# Designing a minibinder against TusB

The target was TusB, a sulfur relay protein from Vibrio. Its site combined a partly hydrophobic helical face, bordered by acidic side chains, with neighbouring strands and loops.

Target sequence: MLHIIKNETGFKHAQCYLNLHDAIILTQDASYLAGMPLFSEKDNVFVLSEDLQARGLSVESSNNLQVIDFKGFVELTETHENSITWE

Starting binder, 93 residues: SLRRLIDAIKDFLDEIEGEFEYVFNLVSDEEIREIIERLKEIFRRQERRFWRRFRRAAQERPPAEAALAQAGRQNFQPFLDVLENIREYKRRQ

In silico complex, binder last:
């Protein structure tokens, strides 16, 4: 399952549906959430570098969070037929 | 009705096709254009899979109209999300 989270409201709606191994991509204003300790129980989190740059944010990749670009976003759409967009 | 649902899904897919064309013509960066073309190939492949699965399900047990409409939009919304982000990136340049 791919979860596309576009902002804080989307994250709040998605919270109880996010499973440990689900792919979770933080896009647009949800990029602000990447630096917060909100995903410690998830192992497959992504944030879009172009959205971080647009907002002046810096986030380091870690064991469970990867900074990806548009190519990575496209690869997520290819590898996950089932997705939900939250906003 | 089932026909109205099919037409609504086709209209949404046509909207996505239009967005592909719009964003492709908006950007001049060759690497980004290649990314858009790759995304369009994935979109076309998933579109064929969706209609194949839809036809198979309709023969065995027609799905509820609301559930099918929701599944159609959810399956294809990511393509608009990627294109939207590319468009926003271009606008900031």
């Amino acid at each position: 399952m791919l979860h596309i989270i576009k902002n804080e409201t989307g994250f709040k709606h998605a919270q109880c549906y996010l499973n440990l191994h689900d792919a979770i991509i933080l896009t647009q204003d949800a990029s602000y959430l990447a630096g917060m300790p909100l995903f410690s129980e998830k192992d497959n989190v992504f944030v879009l570098s172009e959205d971080l740059q647009a907002r002046g944010l810096s986030v380091e990749s870690s064991n469970n969070l990867q900074v990806i670009d548009f190519k990575g976003f496209v690869e997520l759409t290819e590898t996950h037929e089932n997705s939900i967009t939250w906003e | 009705s089932l026909r109205r649902l099919i037409d609504a899904i086709k209209d949404f897919l046509d909207e996505i096709e239009g967005e592909f064309e719009y964003v492709f013509n908006l950007v001049s960066d060759e690497e980004i254009r290649e990314i858009i073309e790759r995304l369009k190939e994935i979109f076309r492949r998933q579109e064929r899979r969706f209609w194949r699965r839809f036809r198979r399900a309709a023969q065995e047990r027609p799905p509820a109209e609301a559930a099918l409409a929701q599944a159609g939009r959810q399956n294809f919304q990511p393509f608009l999300d990627v294109l939207e982000n590319i468009r926003e990136y271009k606008r900031r340049q």

The binder's second helix lay along target Phe70, Val74, Glu78 and Glu81. Its third ran from target Ser83 and Thr85, past target Phe73, to target Glu50 and Ala54. All structures and changes in binding came from a computer model and its scoring, with nothing measured in the lab.

Each mutant was made from the current lead, the best design up to that point. Residues belong to the binder unless marked as the target's.

## 1. Positions 79 and 82

The first mutant had leucine in place of Phe79, which grazed target Thr77, and glycine in place of Val82, which rested on target Phe73. It was far inferior to the starting design by the score. The model could no longer place the binder reliably. Lost hydrophobic bulk or a glycine-weakened helix could be responsible.

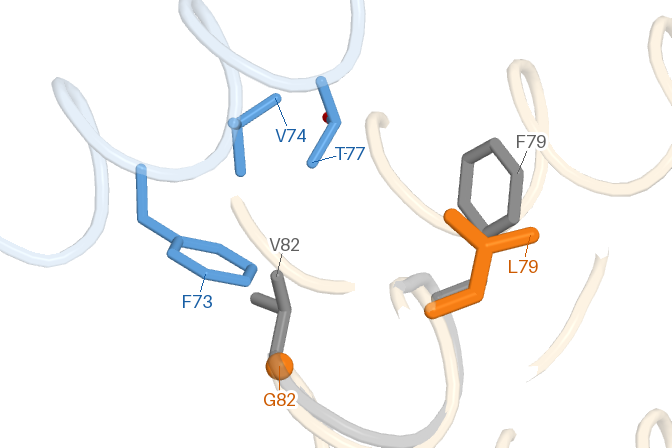
Leucine in place of Phe79 and glycine in place of Val82, with old side chains gray, new ones orange, and target Phe73, Val74 and Thr77 blue. Dashes in these pictures mark polar contacts in a single prediction; the description keeps to bonds found in a majority of the models.

## 2. Position 92

Glutamine went in place of Arg92, which lay against target Ala54. Predicted binding was essentially unchanged, and the starting design stayed. Gln92 only brushed that alanine, suggesting that the contact contributed little.

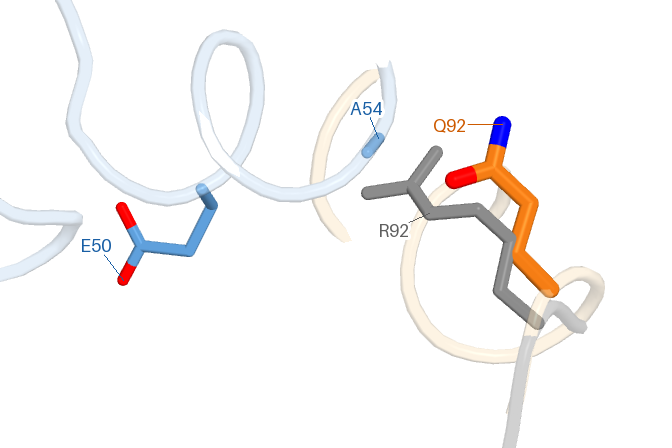
Glutamine in place of Arg92, near target Glu50 and Ala54.

## 3. Positions 46 and 53

This mutant carried lysine in place of Gln46, which hydrogen-bonded to the backbone of target Thr77, and glutamate in place of Arg53, a salt-bridge partner of target Glu81. A predicted gain made it the current lead.

Lys46 bonded to the backbone of both target Thr77 and His80, while Glu53 made no lasting contact. Asn75 also gained hydrogen bonds to target Asn82 and the backbone of target Ser83. Lysine's positive charge may suit the carbonyls exposed where the target helix ends, though neither substitution was tested alone.

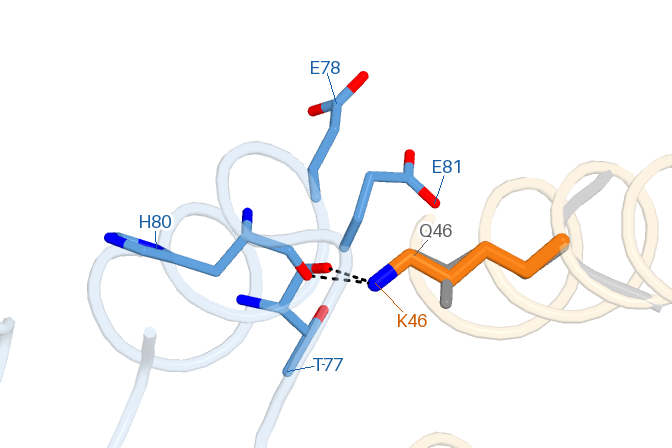
Lysine in place of Gln46, near target Thr77, Glu78, His80 and Glu81.

## 4. Position 78

Next came glutamine in place of Pro78, which sat in the third helix against target Ile4. The mutant was more likely to bind, by the model, and became the current lead. Gln78 touched target Thr77 and hydrogen-bonded to target Ser83, while Glu88 gained a bond to target Gln28. Proline lacks the amide hydrogen that a helix needs, so its removal may have mattered more than these contacts.

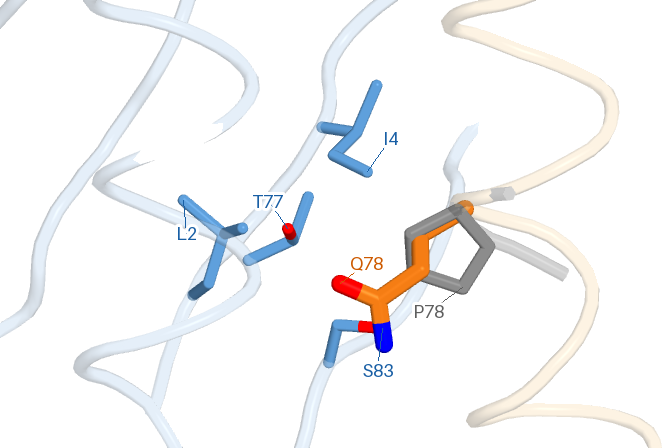
Glutamine in place of Pro78, near target Leu2, Ile4, Thr77 and Ser83.

## 5. Positions 88 and 92

Proline went in place of Glu88, which hydrogen-bonded to target Gln28 near the like charge of target Asp51, and lysine in place of Arg92, which touched target Ala54. The result was a predicted loss. Neither new residue held a contact, and Ile35 lost target Phe70. Since position 92 had tolerated glutamine, a helix distorted by proline was the likelier cause.

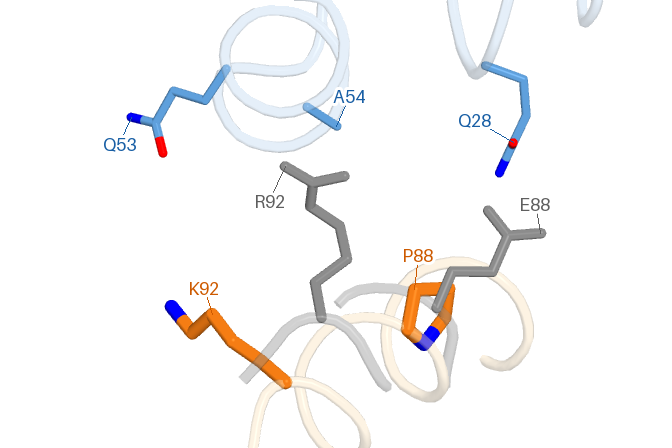
Proline in place of Glu88 and lysine in place of Arg92, near target Gln28, Gln53 and Ala54.

## 6. Positions 74 and 89

The substitutions were tryptophan in place of Gln74, which met target Ile84, and histidine in place of Tyr89, which lay against target Glu50 and Phe70. By the model, binding became much less likely.

Trp74 only skimmed target Glu81 and Asn82, His89 kept just target Phe70, and Asn75 and Gln77 lost contacts along the target strand. The bulky indole may have unsettled that stretch, while the smaller histidine covered less surface.

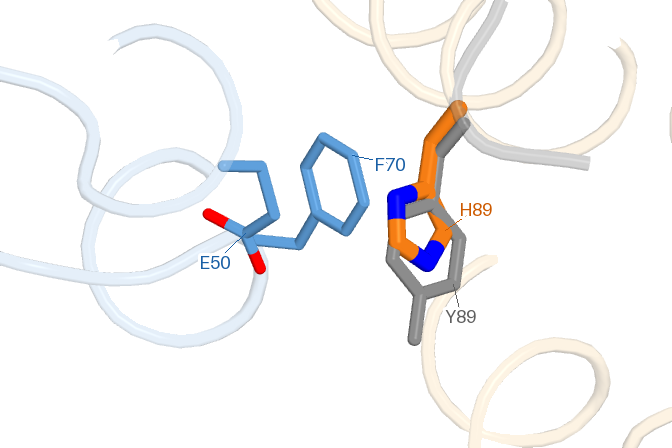
Histidine in place of Tyr89, near target Glu50 and Phe70.

## 7. Positions 71 and 85

Arginine went in place of Ala71, which had no stable contact, and glycine in place of Asn85, which hydrogen-bonded to target Gln28 and Asp51 and touched target Leu48 and Phe70. Superior by the score, this mutant became the current lead.

Arg71 merely grazed target Met1 and Asn82, Gly85 hardly reached target Gln28 and Phe70, and Gln78 lost its packing against target Ser83. These contacts did not explain the gain. Perhaps removing asparagine relieved crowding, but arginine could also have contributed.

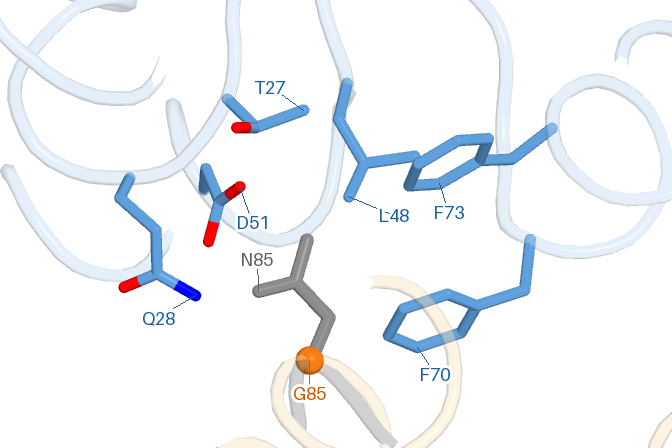
Glycine in place of Asn85, near target Gln28, Leu48, Asp51 and Phe70.

## 8. Positions 74 and 78

This mutant had aspartate in place of Gln74, which touched target Ile84, and alanine in place of Gln78, which met target Thr77 and bonded to target Ser83. It scored level with the current lead, which was kept. Asp74 preserved the isoleucine contact, whereas Ala78 made only glancing contacts. The Gln78 hydrogen bond appeared dispensable.

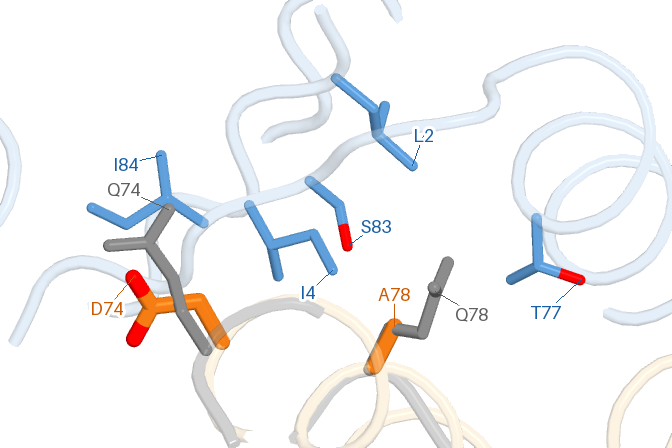
Aspartate in place of Gln74 and alanine in place of Gln78, near target Thr77, Ser83 and Ile84.

## 9. Positions 86 and 89

Lysine in place of Ile86 accompanied alanine in place of Tyr89. Both original residues pressed against target Phe70, and the tyrosine also met target Glu50. The predicted loss was large, and no dependable complex emerged. Together, the substitutions probably stripped the target's aromatic ring of hydrophobic cover and set a charge beside it.

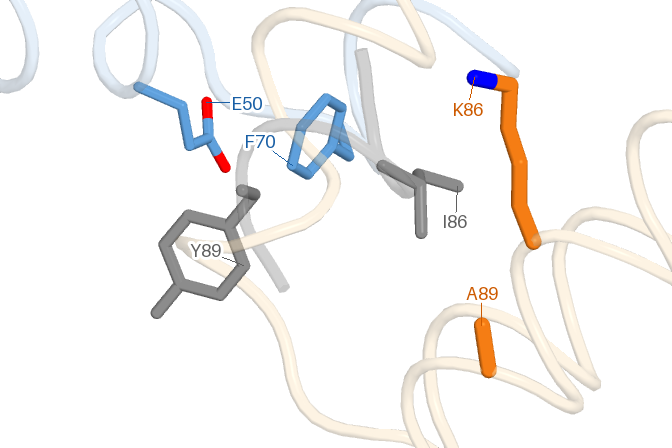
Lysine in place of Ile86 and alanine in place of Tyr89, overlaid on the current lead's pose near target Glu50 and Phe70.

## 10. Position 78

Alanine in place of Gln78, the neighbour of target Thr77 and Ser83, was now tested alone. Binding was about as likely, by the model, and the current lead stood. Ala78 scarcely reached target Ile4, Thr77 and Ser83. This supported the idea that the earlier gain here came from removing proline.

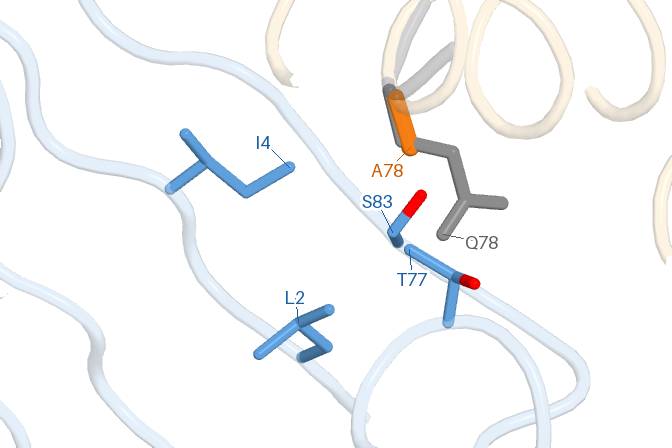
Alanine in place of Gln78, near target Leu2, Ile4, Thr77 and Ser83.

## 11. Positions 71 and 74

Leucine went in place of Arg71, which brushed target Met1 and Asn82, and alanine in place of Gln74, which rested on target Ile84. The mutant was inferior by the score. Leu71 had no persistent partner, Ala74 only grazed target Ser83, and distant Glu31 lost a salt bridge to target Lys71. Losing the isoleucine contact, which aspartate had preserved, may have mattered, as may losing arginine's charge.

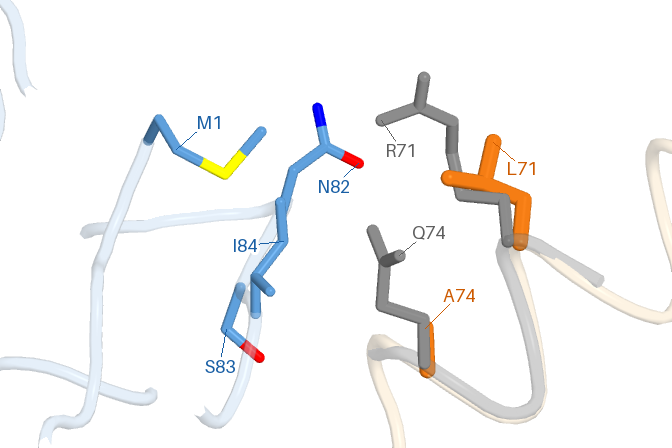
Leucine in place of Arg71 and alanine in place of Gln74, near target Met1, Asn82, Ser83 and Ile84.

## 12. Position 88

Aspartate stood in place of Glu88, which bonded to target Gln28 close to target Asp51. The model predicted no real change, so glutamate stayed. Asp88 kept the hydrogen bond without the close approach of like charges, implying that this repulsion had cost little.

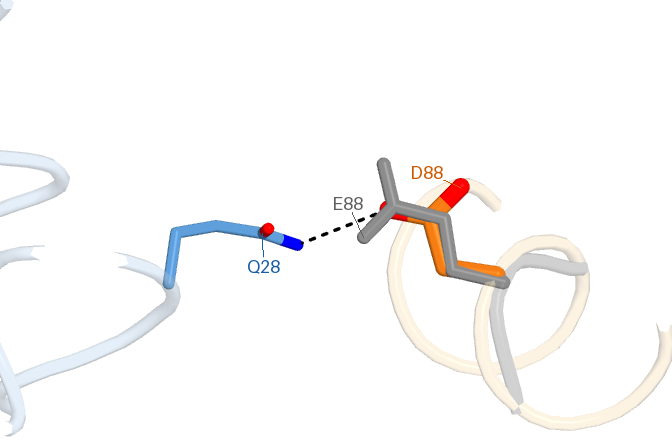
Aspartate in place of Glu88, near target Gln28.

## 13. Position 78

Serine went in place of Gln78, which contacted target Thr77 and Ser83. The mutant was comparable by the score and was not carried forward. Like alanine, Ser78 only lightly touched target Ile4, Thr77 and Ser83. Three different side chains had now served about equally, again pointing to a backbone effect.

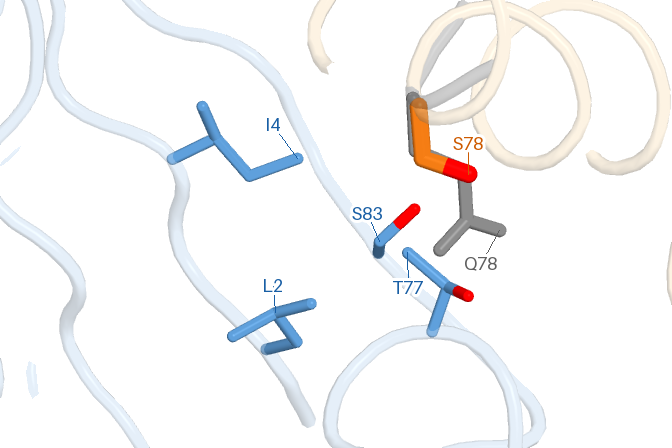
Serine in place of Gln78, near target Leu2, Ile4, Thr77 and Ser83.

## 14. Positions 31 and 85

This mutant combined glutamine in place of Glu31, which formed a salt bridge with target Lys71, and histidine in place of Gly85, which skimmed target Gln28 and Phe70. A large predicted loss followed.

Gln31 lost hold of the target. His85 met target Leu48 and Phe73 and hydrogen-bonded to target Asp51, but Asn75, Asp81 and Glu88 each lost an interaction. The ring may have acted as a wedge, consistent with glycine's earlier showing, although the missing salt bridge could share the blame.

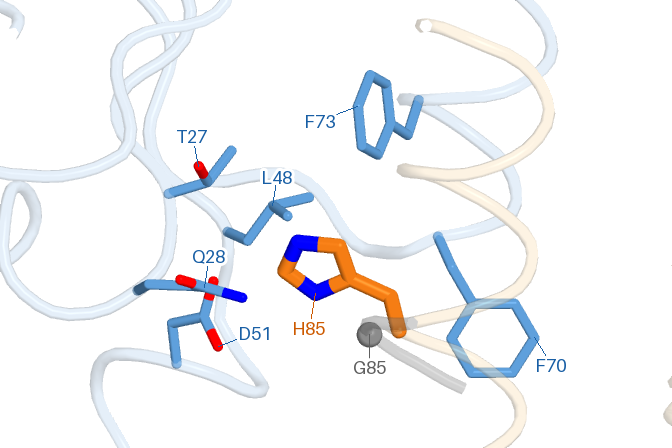
Histidine in place of Gly85, near target Gln28, Leu48, Asp51, Phe70 and Phe73.

## 15. Positions 42 and 46

Leucine went in place of Ile42, which lay against target Glu78, and serine in place of Lys46, which bonded to the backbone of target Thr77 and His80. The mutant was far less likely to bind, by the model, which found no convincing arrangement. Serine was probably too short to reach those carbonyls, and leucine's different branching may also have fitted poorly.

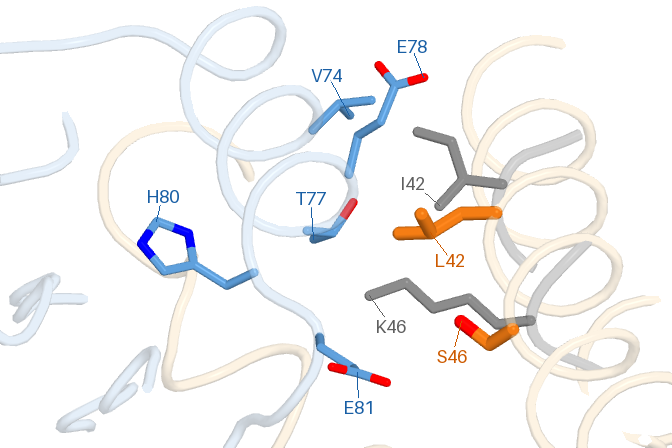
Leucine in place of Ile42 and serine in place of Lys46, overlaid on the current lead's pose near target Thr77, Glu78 and His80.

## 16. Positions 74 and 82

Here leucine stood in place of Gln74, which touched target Ile84, and tryptophan in place of Val82, which touched target Phe73. By the score this was greatly inferior, and the binder's placement became uncertain. Tryptophan plausibly overfilled the space that glycine had underfilled, though each came with a second substitution.

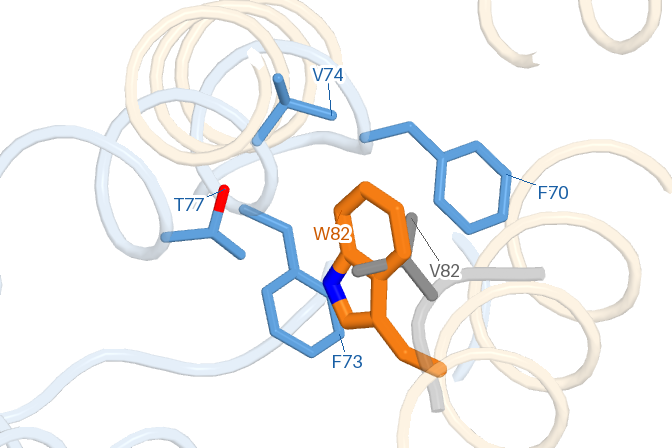
Tryptophan in place of Val82, overlaid on the current lead's pose near target Phe70, Phe73, Val74 and Thr77.

## 17. Positions 39 and 45

Tyrosine went in place of Leu39, which nestled against target Val74 and Thr77, and lysine in place of Arg45, which formed a salt bridge with target Glu78. The model predicted a large loss and gave no trustworthy complex. Since lysine retained the charge, crowding by tyrosine seemed likelier, though arginine's reach may also have mattered.

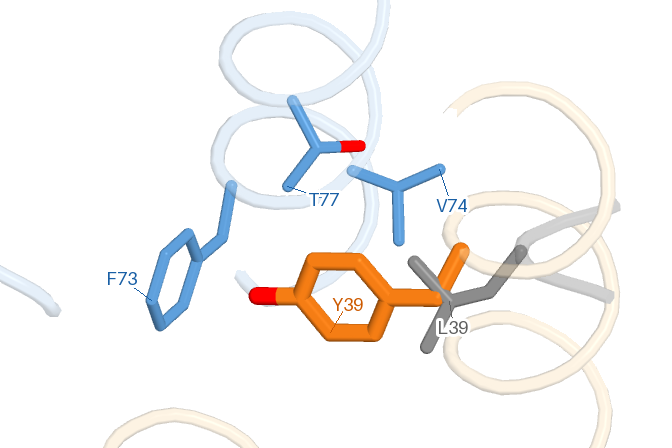
Tyrosine in place of Leu39, overlaid on the current lead's pose near target Phe73, Val74 and Thr77.

## What TusB wants from a binder

The best design was mutant 7, far superior to the start by the score and confidently modelled at its interface. It had acquired Lys46, Glu53, Arg71, Gln78 and Gly85.

Final sequence: SLRRLIDAIKDFLDEIEGEFEYVFNLVSDEEIREIIERLKEIFRRKERRFWREFRRAAQERPPAEAALAQRGRQNFQQFLDVLEGIREYKRRQ

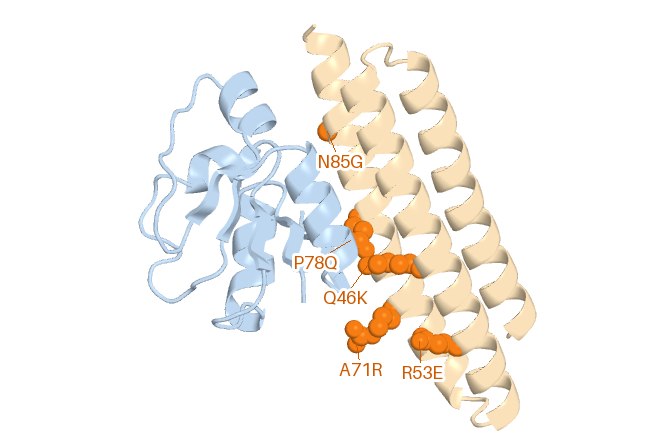
The final complex, with the target pale blue, the binder pale orange and side chains that differ from the start as orange spheres.

The predictions favored a closely fitted hydrophobic centre: Ile35, Ile86 and aromatic Tyr89 around target Phe70, modestly sized Val82 on target Phe73, and aliphatic Leu39 on target Val74. Long positive side chains bordered it, with Arg38 and Arg45 at target Glu78, Arg49 at target Glu81, and Lys46 reaching the target backbone. Acidic Glu31 paired with target Lys71, and Asp81 and Glu84 with target Lys6.

Along the third helix, the predictions favored glutamine or aspartate at 74 against target Ile84, with Asn75 bonding to the target strand, and arginine at 71 together with glycine at 85. Position 78 accepted glutamine, alanine or serine, 88 either acid, and 92 arginine or glutamine.

The model disfavored proline within that helix. On the less direct evidence of paired substitutions, it also disfavored rings at 39, 82 and 85, glycine at 82, a short side chain at 46, and charge or lost bulk beside target Phe70.